# Designing a minibinder against chloramphenicol acetyltransferase

Target, chloramphenicol acetyltransferase from a Planctomycetaceae bacterium: MIGSSRYFRFDISRIIKKSIGEERTRRREKSMKQPIDLKTWNRREHFEYFFKQDVPFWSVTANVECTGIYRWCKEHGRSFAIAYHWASLKTANGIEAMRMRIENDLPVLFDAVHASTTVARPDGTFGFSFNYFDPDFEAFHESMLKDIKRIEGESGLKYTHPEADVIFYTVLRKVCFTSAEHSFSLGSQGAIPCFAFGEAFEENGKMLLPHSIRVNHALVDGQHVSRYYEQLEQIMNAFR

Starting binder: NSPPVNLSLDFVRDLLENSGPKLIRNLMREAGDDPDGREAIRLARRFAAAPPGSAERERLTAQSAAVFRRMQARQQ

Backbone model:
């Protein structure tokens, strides 16, 4: 008998999946970022042009059709607000440009970006949440619920996450806005995006969610924003 | 056996860039005596040594994908 004693007993697909899983575990223990090599980056000239502008931020406001995720949340007793934060964060994590930031005047790429949102308090103030992205919706939902409850019981304006791997979210209840603008510091080098949600409303049998995003043009172009809105709608309507 | 992985060039590039050391270690342990296993290790080491974003990395990505596809096909 020839052959059987000489064959390796391995499975390349398992080896690949194991290697990916082990690296994901290591990265969850440490936030990971890497520099962008300006010499080889096809957007180097775009980065340098927009980085030099005093106000390189730009924004788009549009309604997102959210019928699927809205109905799913009602049927399953889940927070619609947490769900659309997750959908937005998942979409942004799938777009490399939206995971880029500026550190020491140079572009960096984070492996993942996370969410901070404003949480209203009974005393009429607000605090900032912070929630790591999790591709498992239920894990993210549970984590964000716990963080919201913690913030509701606190006072002051504390934000302790040290890295720029975040998107700043806000929610304007009771406003079906058609335009929104976000505050920013002049000379900001972090390029942290600011996203806003308004009050969802029904139109022609569909649910629409007002959604504004502000991004840094040194890192993010119109093609990235268009892809974000398209993929966000796909994710929101894949629920069910 | 595990379900087959979709070995697109984007997937293989991401694998080499993000999981290179873990991949090399696991290939050495489980496929180090296989000729394609040895070639995959050699390519992954060359990829790690090449400048990020370089044309060399793109060539090594394509070569690695071909080796992985060959290995996957032999196991089905």
């Amino acid at each position: 008998m020839i052959g059987s004693s000489r064959y390796f007993r391995f499975d390349i697909s398992r080896i690949i999946k194991k290697s990916i899983g082990e690296e994901r575990t290591r990265r969850r223990e440490k936030s990971m970022k890497q520099p962008i090599d300006l010499k080889t980056w096809n957007r180097r000239e775009h980065f340098e042009y927009f980085f030099k502008q005093d106000v390189p931020f730009w924004s788009v406001t549009a309604n997102v059709e959210c019928t699927g995720i809205y109905r799913w949340c009602k049927e399953h007793g889940r927070s619609f607000a947490i769900a659309y934060h997750w959908a937005s964060l998942k979409t942004a994590n799938g777009i490399e440009a939206m995971r880029m930031r500026i550190e020491n005047d140079l572009p960096v790429l984070f492996d993942a970006v996370h969410a901070s949102t404003t949480v209203a308090r009974p005393d009429g103030t607000f605090g900032f949440s912070f929630n790591y992205f999790d591709p498992d919706f239920e894990a993210f939902h549970e984590s964000m619920l716990k963080d919201i409850k913690r913030i509701e019981g606190e006072s002051g304006l504390k934000y302790t996450h040290p890295e720029a791997d975040v998107i700043f979210y806000t929610v304007l209840r009771k406003v079906c806005f058609t335009s929104a603008e976000h505050s920013f510091s002049l000379g900001s080098q972090g390029a942290i995006p600011c996203f806003a949600f308004g009050e969802a409303f029904e139109e022609n049998g569909k649910m629409l969610l007002p959604h504004s995003i502000r991004v840094n043009h040194a890192l993010v172009d119109g093609q990235h924003v268009s892809r974000y809105y398209e993929q966000l709608e796909q994710i929101m309507n894949a629920f069910r | 056996n595990s379900p087959p992985v979709n070995l697109s060039l984007d997937f293989v590039r991401d694998l080499l860039e993000n999981s290179g050391p873990k991949l090399i270690r696991n290939l050495m342990r489980e496929a180090g005596d296989d000729p394609d296993g040895r070639e995959a290790i050699r390519l992954a080491r060359r990829f790690a040594a090449a400048p990020p974003g370089s044309a060399e990395r793109e060539r090594l990505t394509a070569q690695s994908a071909a080796v992985f596809r060959r290995m996957q096909a032999r196991q089905q």

All structures and binding changes here are computed by a model, not measured.

## Step 1: Phe68 to Met

Changing the binder's Phe68 to Met is predicted to weaken binding, so the starting design stays. Phe68, in helix 3, rests against target Ile12. With Met, the model cannot place the binder reliably; a flexible chain may cover Ile12 less well than a ring does.

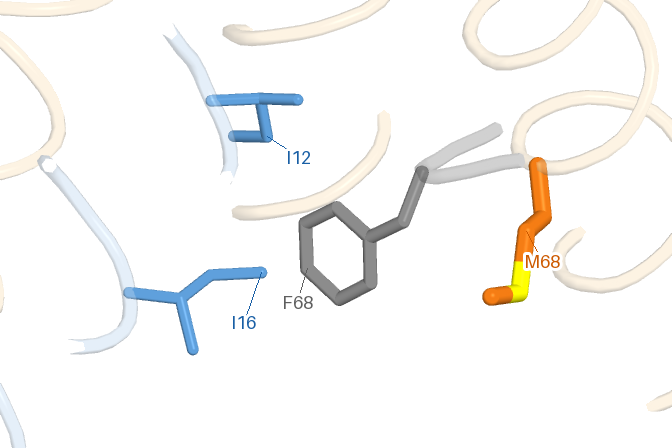
Phe68 to Met near target Ile12 and Ile16, with the old side chain gray, the new one orange and target residues blue. Each close-up shows one of several predicted models, with close polar atoms joined by dashes; a bond that most other predictions lack is treated as absent in the text.

## Step 2: Ser19 to Tyr, Pro52 to Gln and Phe68 to Leu

These replacements together are predicted to strengthen binding, and all are carried forward. In helix 1, the binder's small Ser19 only grazes target Ser19, Ile20 and Glu23, whereas Tyr lies against Ile20, Glu23 and Pro135. Leu68 keeps the contact with target Ile12, and loop position 52 makes no lasting contact before or after. The added ring is the likeliest contributor, though it is not tested alone.

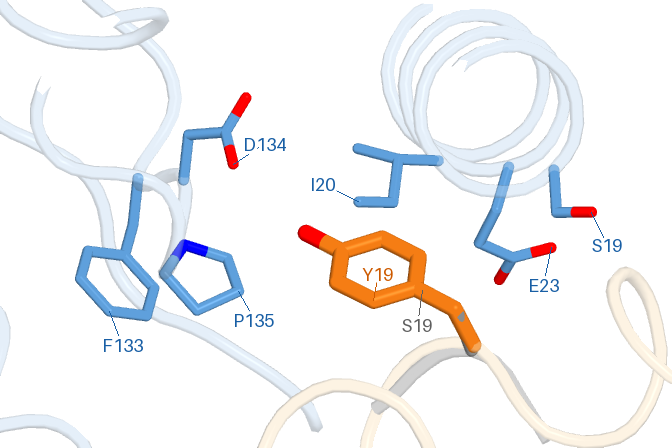
Ser19 to Tyr, with target residues including Ile20, Glu23 and Pro135.

## Step 3: Tyr19 to Lys and Gln75 to Asn

Predicted binding weakens against the best design so far, and the pair is dropped. No dependable pose emerges, so the old contacts are our only guide. Lys lacks the flat face that Tyr19 offers target Ile20 and Pro135. In helix 3, the shorter Asn may miss Gln75's hydrogen bond to the target's Ile12 backbone.

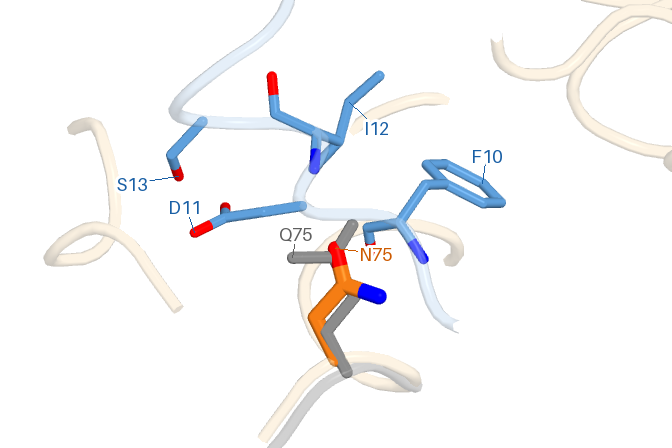
Gln75 to Asn beside target Phe10, Asp11, Ile12 and Ser13.

## Step 4: Pro4 to Ser, Arg25 to Val and Leu27 to Ile

This combination is predicted to weaken binding and is set aside, its pose uncertain. Binder Pro4 and Arg25 only brush target Ser13 and Glu22, respectively, while Leu27 sits against target Ile15. Val and Ile branch close to the backbone and favor helices less than the residues they replace, which could unsettle helix 1.

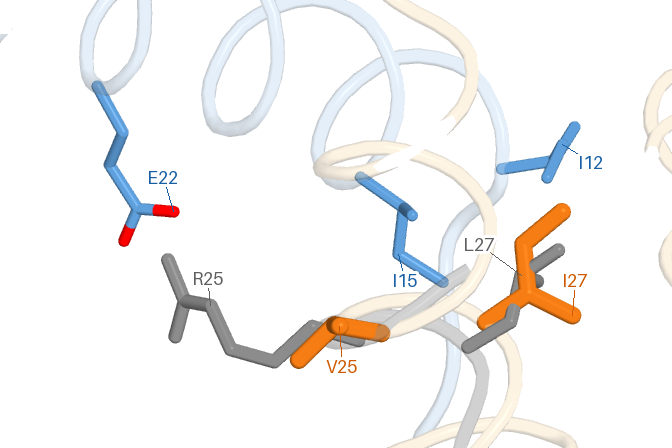
Leu27 to Ile and Arg25 to Val, with target Ile12, Ile15 and Glu22.

## Step 5: Asn18 to Phe and Val67 to Thr

The pair is predicted to strengthen binding greatly, giving a new best design so far. Phe18, in helix 1, keeps Asn's backbone hydrogen bond with target Arg27 and adds contacts with Asn93, Phe133 and Pro135. Aromatic rings suit such partly nonpolar surfaces. Position 67 has no steady target contact as Val or Thr, so Phe18 probably matters more, although no variant separates them.

Hydrogen bonds also appear elsewhere: binder Tyr19 to target Asp134, binder Lys22 to target Ser19 through backbone, and binder Gln52 to the target's Glu96 backbone.

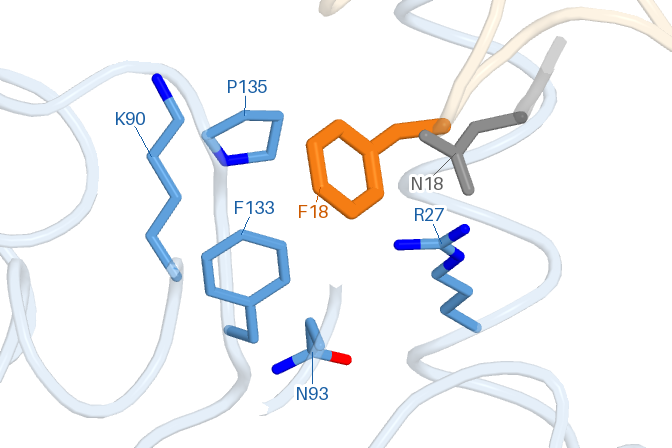
Asn18 to Phe among target Arg27, Lys90, Asn93, Phe133 and Pro135.

## Step 6: Glu17 to Arg and Met71 to Lys

These replacements are predicted to weaken binding sharply, and neither is kept. Binder Glu17 only skims target Asn93 and Gly94, but Met71 in helix 3 leans on Phe10 and Ile12. The variant has no trustworthy pose. Putting a charge against those hydrophobic residues is plausibly costly, though the charge reversal at 17 may contribute.

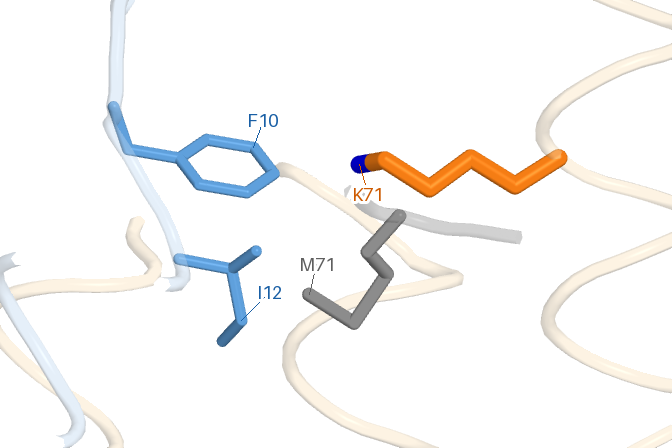
Met71 to Lys next to target Phe10 and Ile12.

## Step 7: Pro21 to Glu

On its own, Pro21 to Glu is predicted to weaken binding greatly, leaving the pose unresolved, so Pro stays. This helix 1 residue has no regular contact with the target, and contacts do not explain the result. Proline may shape the helix in a way that positions its neighbors.

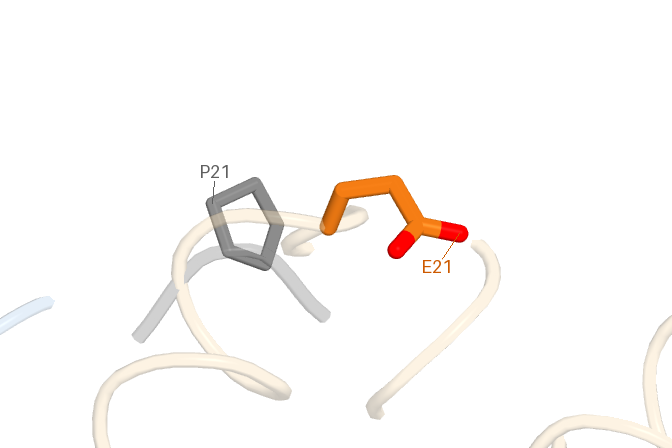
Pro21 to Glu, with no target residue close enough to draw.

## Step 8: Asp33 to Glu and Gln72 to Arg

A large loss of binding is predicted, and both replacements are discarded. The binder's loop residue Asp33 stays clear of the target, while Gln72 in helix 3 touches target Ile12 and hydrogen-bonds to Ser13. The longer, charged Arg may fit poorly there, but with no reliable pose this remains an inference.

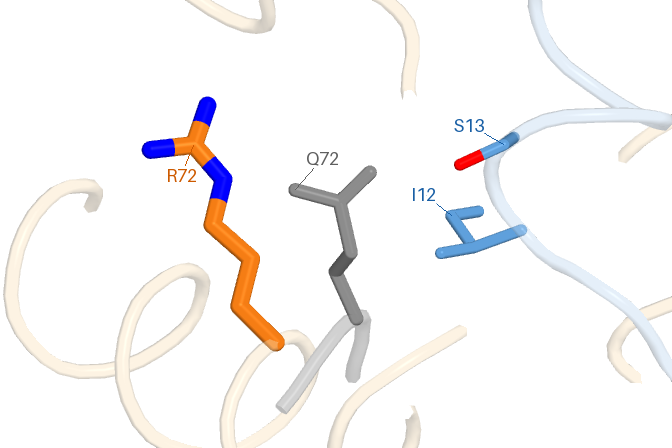
Gln72 to Arg near target Ile12 and Ser13.

## Step 9: Val5 to Tyr

Val5 to Tyr is predicted to weaken binding severely and is not adopted. In the binder's opening loop, Val5 nestles against target Ser13 and Lys17 and makes a backbone hydrogen bond with Ser13. The model finds no convincing placement with Tyr, whose ring may be too bulky here.

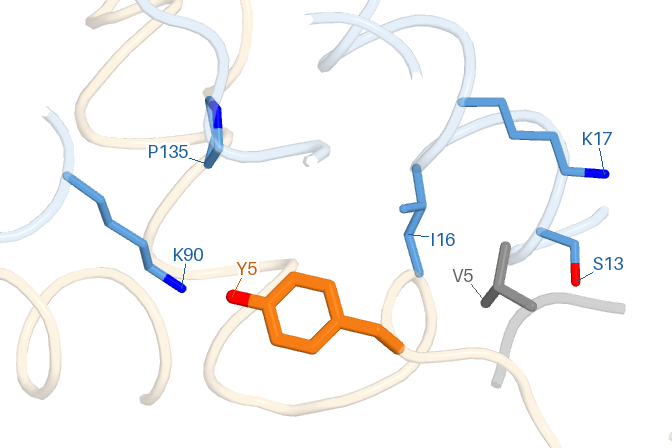
Val5 to Tyr, with target residues including Ser13, Ile16 and Lys17.

## Step 10: Met28 to Gln

Met28 to Gln is predicted to strengthen binding and joins the best design so far. Neither residue makes lasting target contact from this spot in helix 1, so the effect appears indirect. Binder Lys22 gains a salt bridge with target Glu23, while also nearing the like-charged Arg26, and binder Gln52 gains a hydrogen bond to the target's Gly94 backbone.

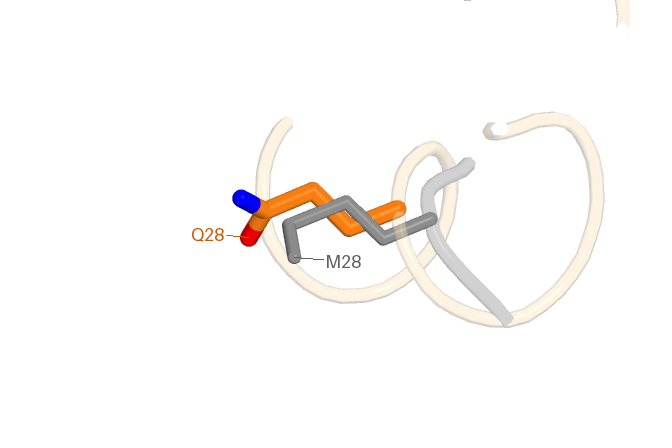
Met28 to Gln, with no target residue near enough to show.

## Step 11: Pro3 to Leu and Pro4 to Glu

Predicted binding is essentially unchanged, so both prolines remain. Leu3 preserves the backbone hydrogen bond with target Lys17, and Glu4, like Pro, hardly reaches target Ser13. Binder Val5 gains a backbone hydrogen bond with Ser13, while binder Ser2 loses its hold on Asp11, Ser13 and Arg14. These shifts may cancel.

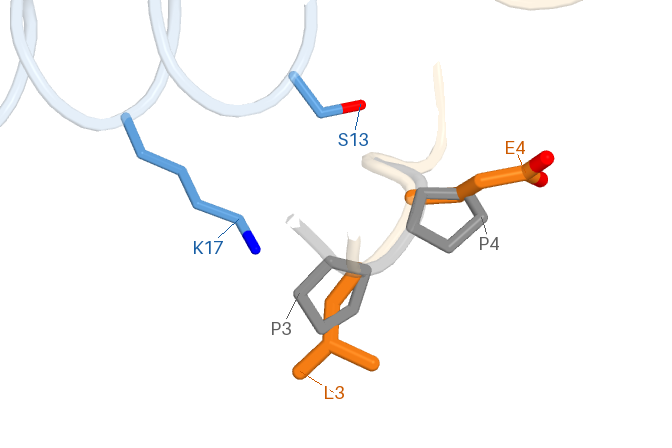
Pro3 to Leu and Pro4 to Glu beside target Ser13 and Lys17.

## Step 12: Lys22 to Gln

This replacement is predicted to weaken binding, and Lys is retained. Gln22 still touches target Ser19 and Glu23 from helix 1, but loses the Glu23 salt bridge, the Glu22 contact and the backbone hydrogen bond with Ser19. Lysine's fit to this acidic pair apparently outweighs any repulsion from target Arg26.

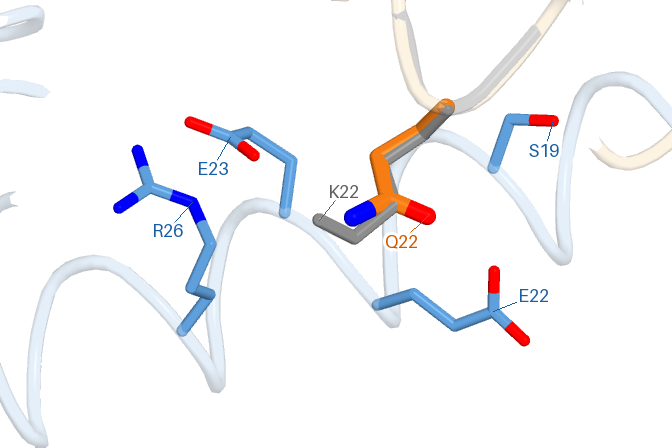
Lys22 to Gln facing target Ser19, Glu22, Glu23 and Arg26.

## Step 13: Asp14 to Asn and Gln52 to Leu

Together these are predicted to weaken binding greatly, so neither is carried forward. In helix 1, Asp14's salt bridge with target Lys90 becomes a hydrogen bond from neutral Asn, which also touches Pro135. Gln52 hydrogen-bonds to the target backbone at Gly94 and Glu96 and contacts Ile95 and Glu96; Leu, lacking an amide, merely rests on Gly94. Binder Phe18 also loses contact with target Asn93. Either polar loss could be responsible.

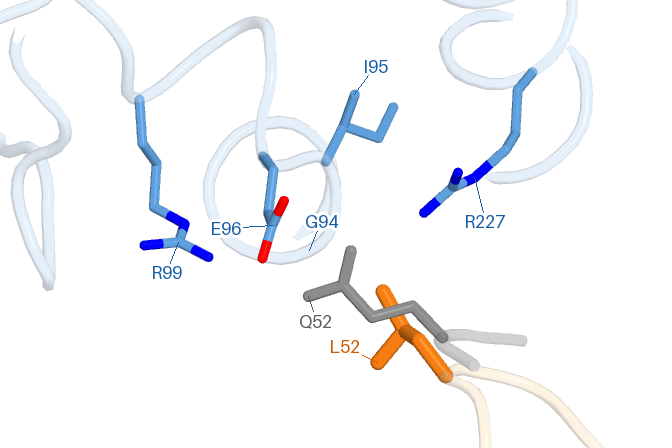
Gln52 to Leu, with target residues including Gly94, Ile95 and Glu96.

## Step 14: Gln75 to Glu

Gln75 to Glu is predicted to leave binding about the same, and Gln stays. Glu has similar reach and keeps the hydrogen bond to the target's Ile12 backbone, but loses the one to Phe10 and brings negative charge near Asp11. New contact with Ile12, and a backbone hydrogen bond between binder Val5 and target Ser13, may compensate.

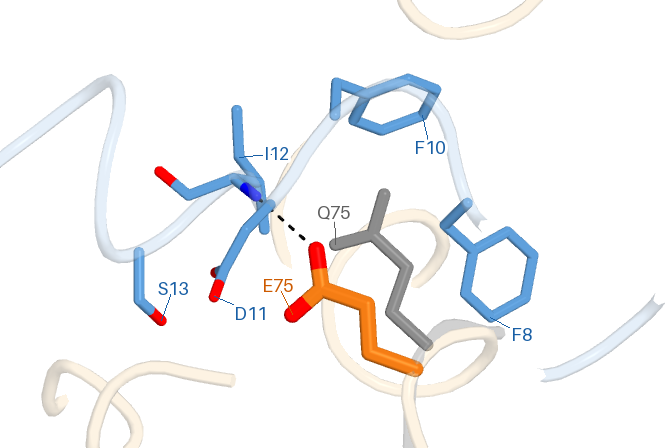
Gln75 to Glu, with target residues including Phe10, Asp11 and Ile12.

## Step 15: Asn26 to Gln and Gln75 to Arg

The model predicts much weaker binding, with no settled pose, and the pair is rejected. Asn26 in helix 1 touches target Lys18 and hydrogen-bonds to Ser19 and Glu22, a geometry that a longer side chain may spoil. Arg75 may likewise overshoot the target backbone at Phe10 and Ile12.

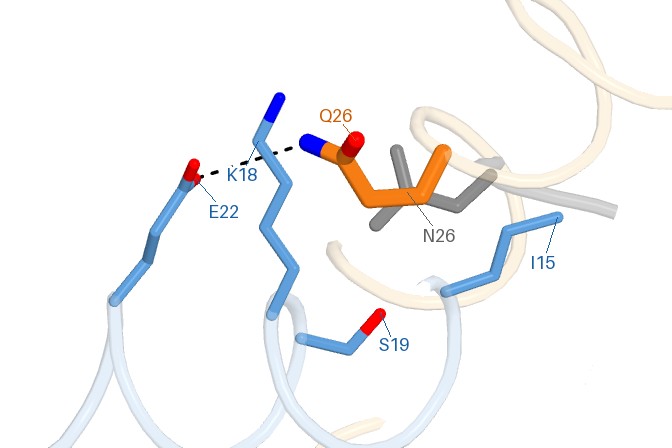
Asn26 to Gln near target Ile15, Lys18, Ser19 and Glu22.

## Step 16: Phe18 to Asn, Asp34 to Ser and Gln72 to Leu

This set is predicted to weaken binding greatly and is left behind. The pose is uncertain, and each replacement could contribute. Asn18 removes the ring lying against target Lys90, Asn93, Phe133 and Pro135. Ser34 shortens a loop residue that touches target Phe10, and Leu72 cannot make Gln's hydrogen bond to target Ser13.

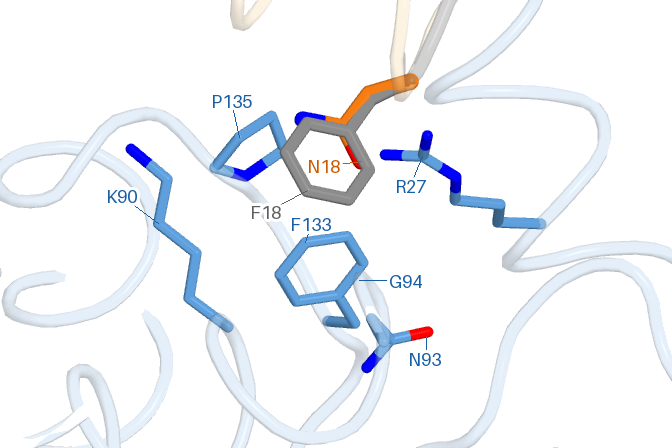
Phe18 to Asn, with target residues including Lys90, Asn93, Phe133 and Pro135.

## The final design

The best design overall comes from step 10 and carries Phe18, Tyr19, Gln28, Gln52, Thr67 and Leu68. It is predicted to bind far more strongly than the starting binder, with a confidently modelled interface.

Final binder: NSPPVNLSLDFVRDLLEFYGPKLIRNLQREAGDDPDGREAIRLARRFAAAPQGSAERERLTAQSAATLRRMQARQQ

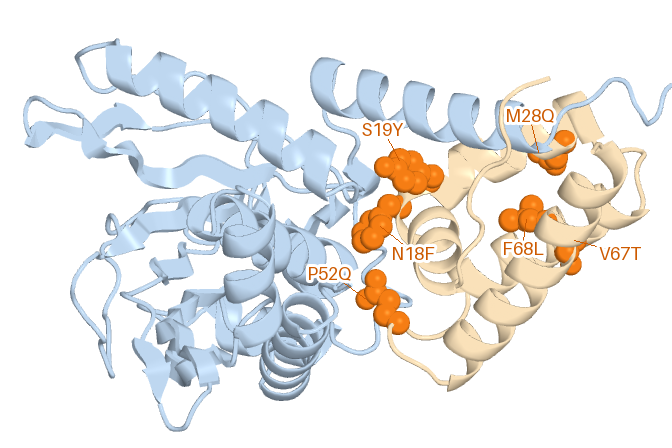
The whole final complex, with the target pale blue, the binder pale orange and side chains that differ from the start as orange spheres.

## What this target wants from a binder

The predictions favor nonpolar cover along the target's Phe10 to Ile20 stretch: binder Leu68 and Met71 on Ile12, Leu27 on Ile15, and Phe11 and Leu15 on Ile16 and Ile20. They also favor aromatic rings at binder positions 18 and 19, reaching toward target Pro135, although both arrived alongside other replacements.

Around these, the modelled interface uses matched charges: binder Lys22 with target Glu23, Asp14 with Lys90, and Glu30 with Arg14 and Lys18. Binder amides at 26, 52, 72 and 75 supply hydrogen bonds, with Glu tolerated at 75.

The single replacements argue against a bulky ring at binder position 5, Glu at 21, neutral Gln at 22 and Met at 68. Less certainly, the combinations caution against Lys at 19 or 71, Arg at 72 or 75, and removing the polar groups at 14 and 52 that pair with the target. Positions 21 and 28 show that residues with no steady target contact can still change predicted binding.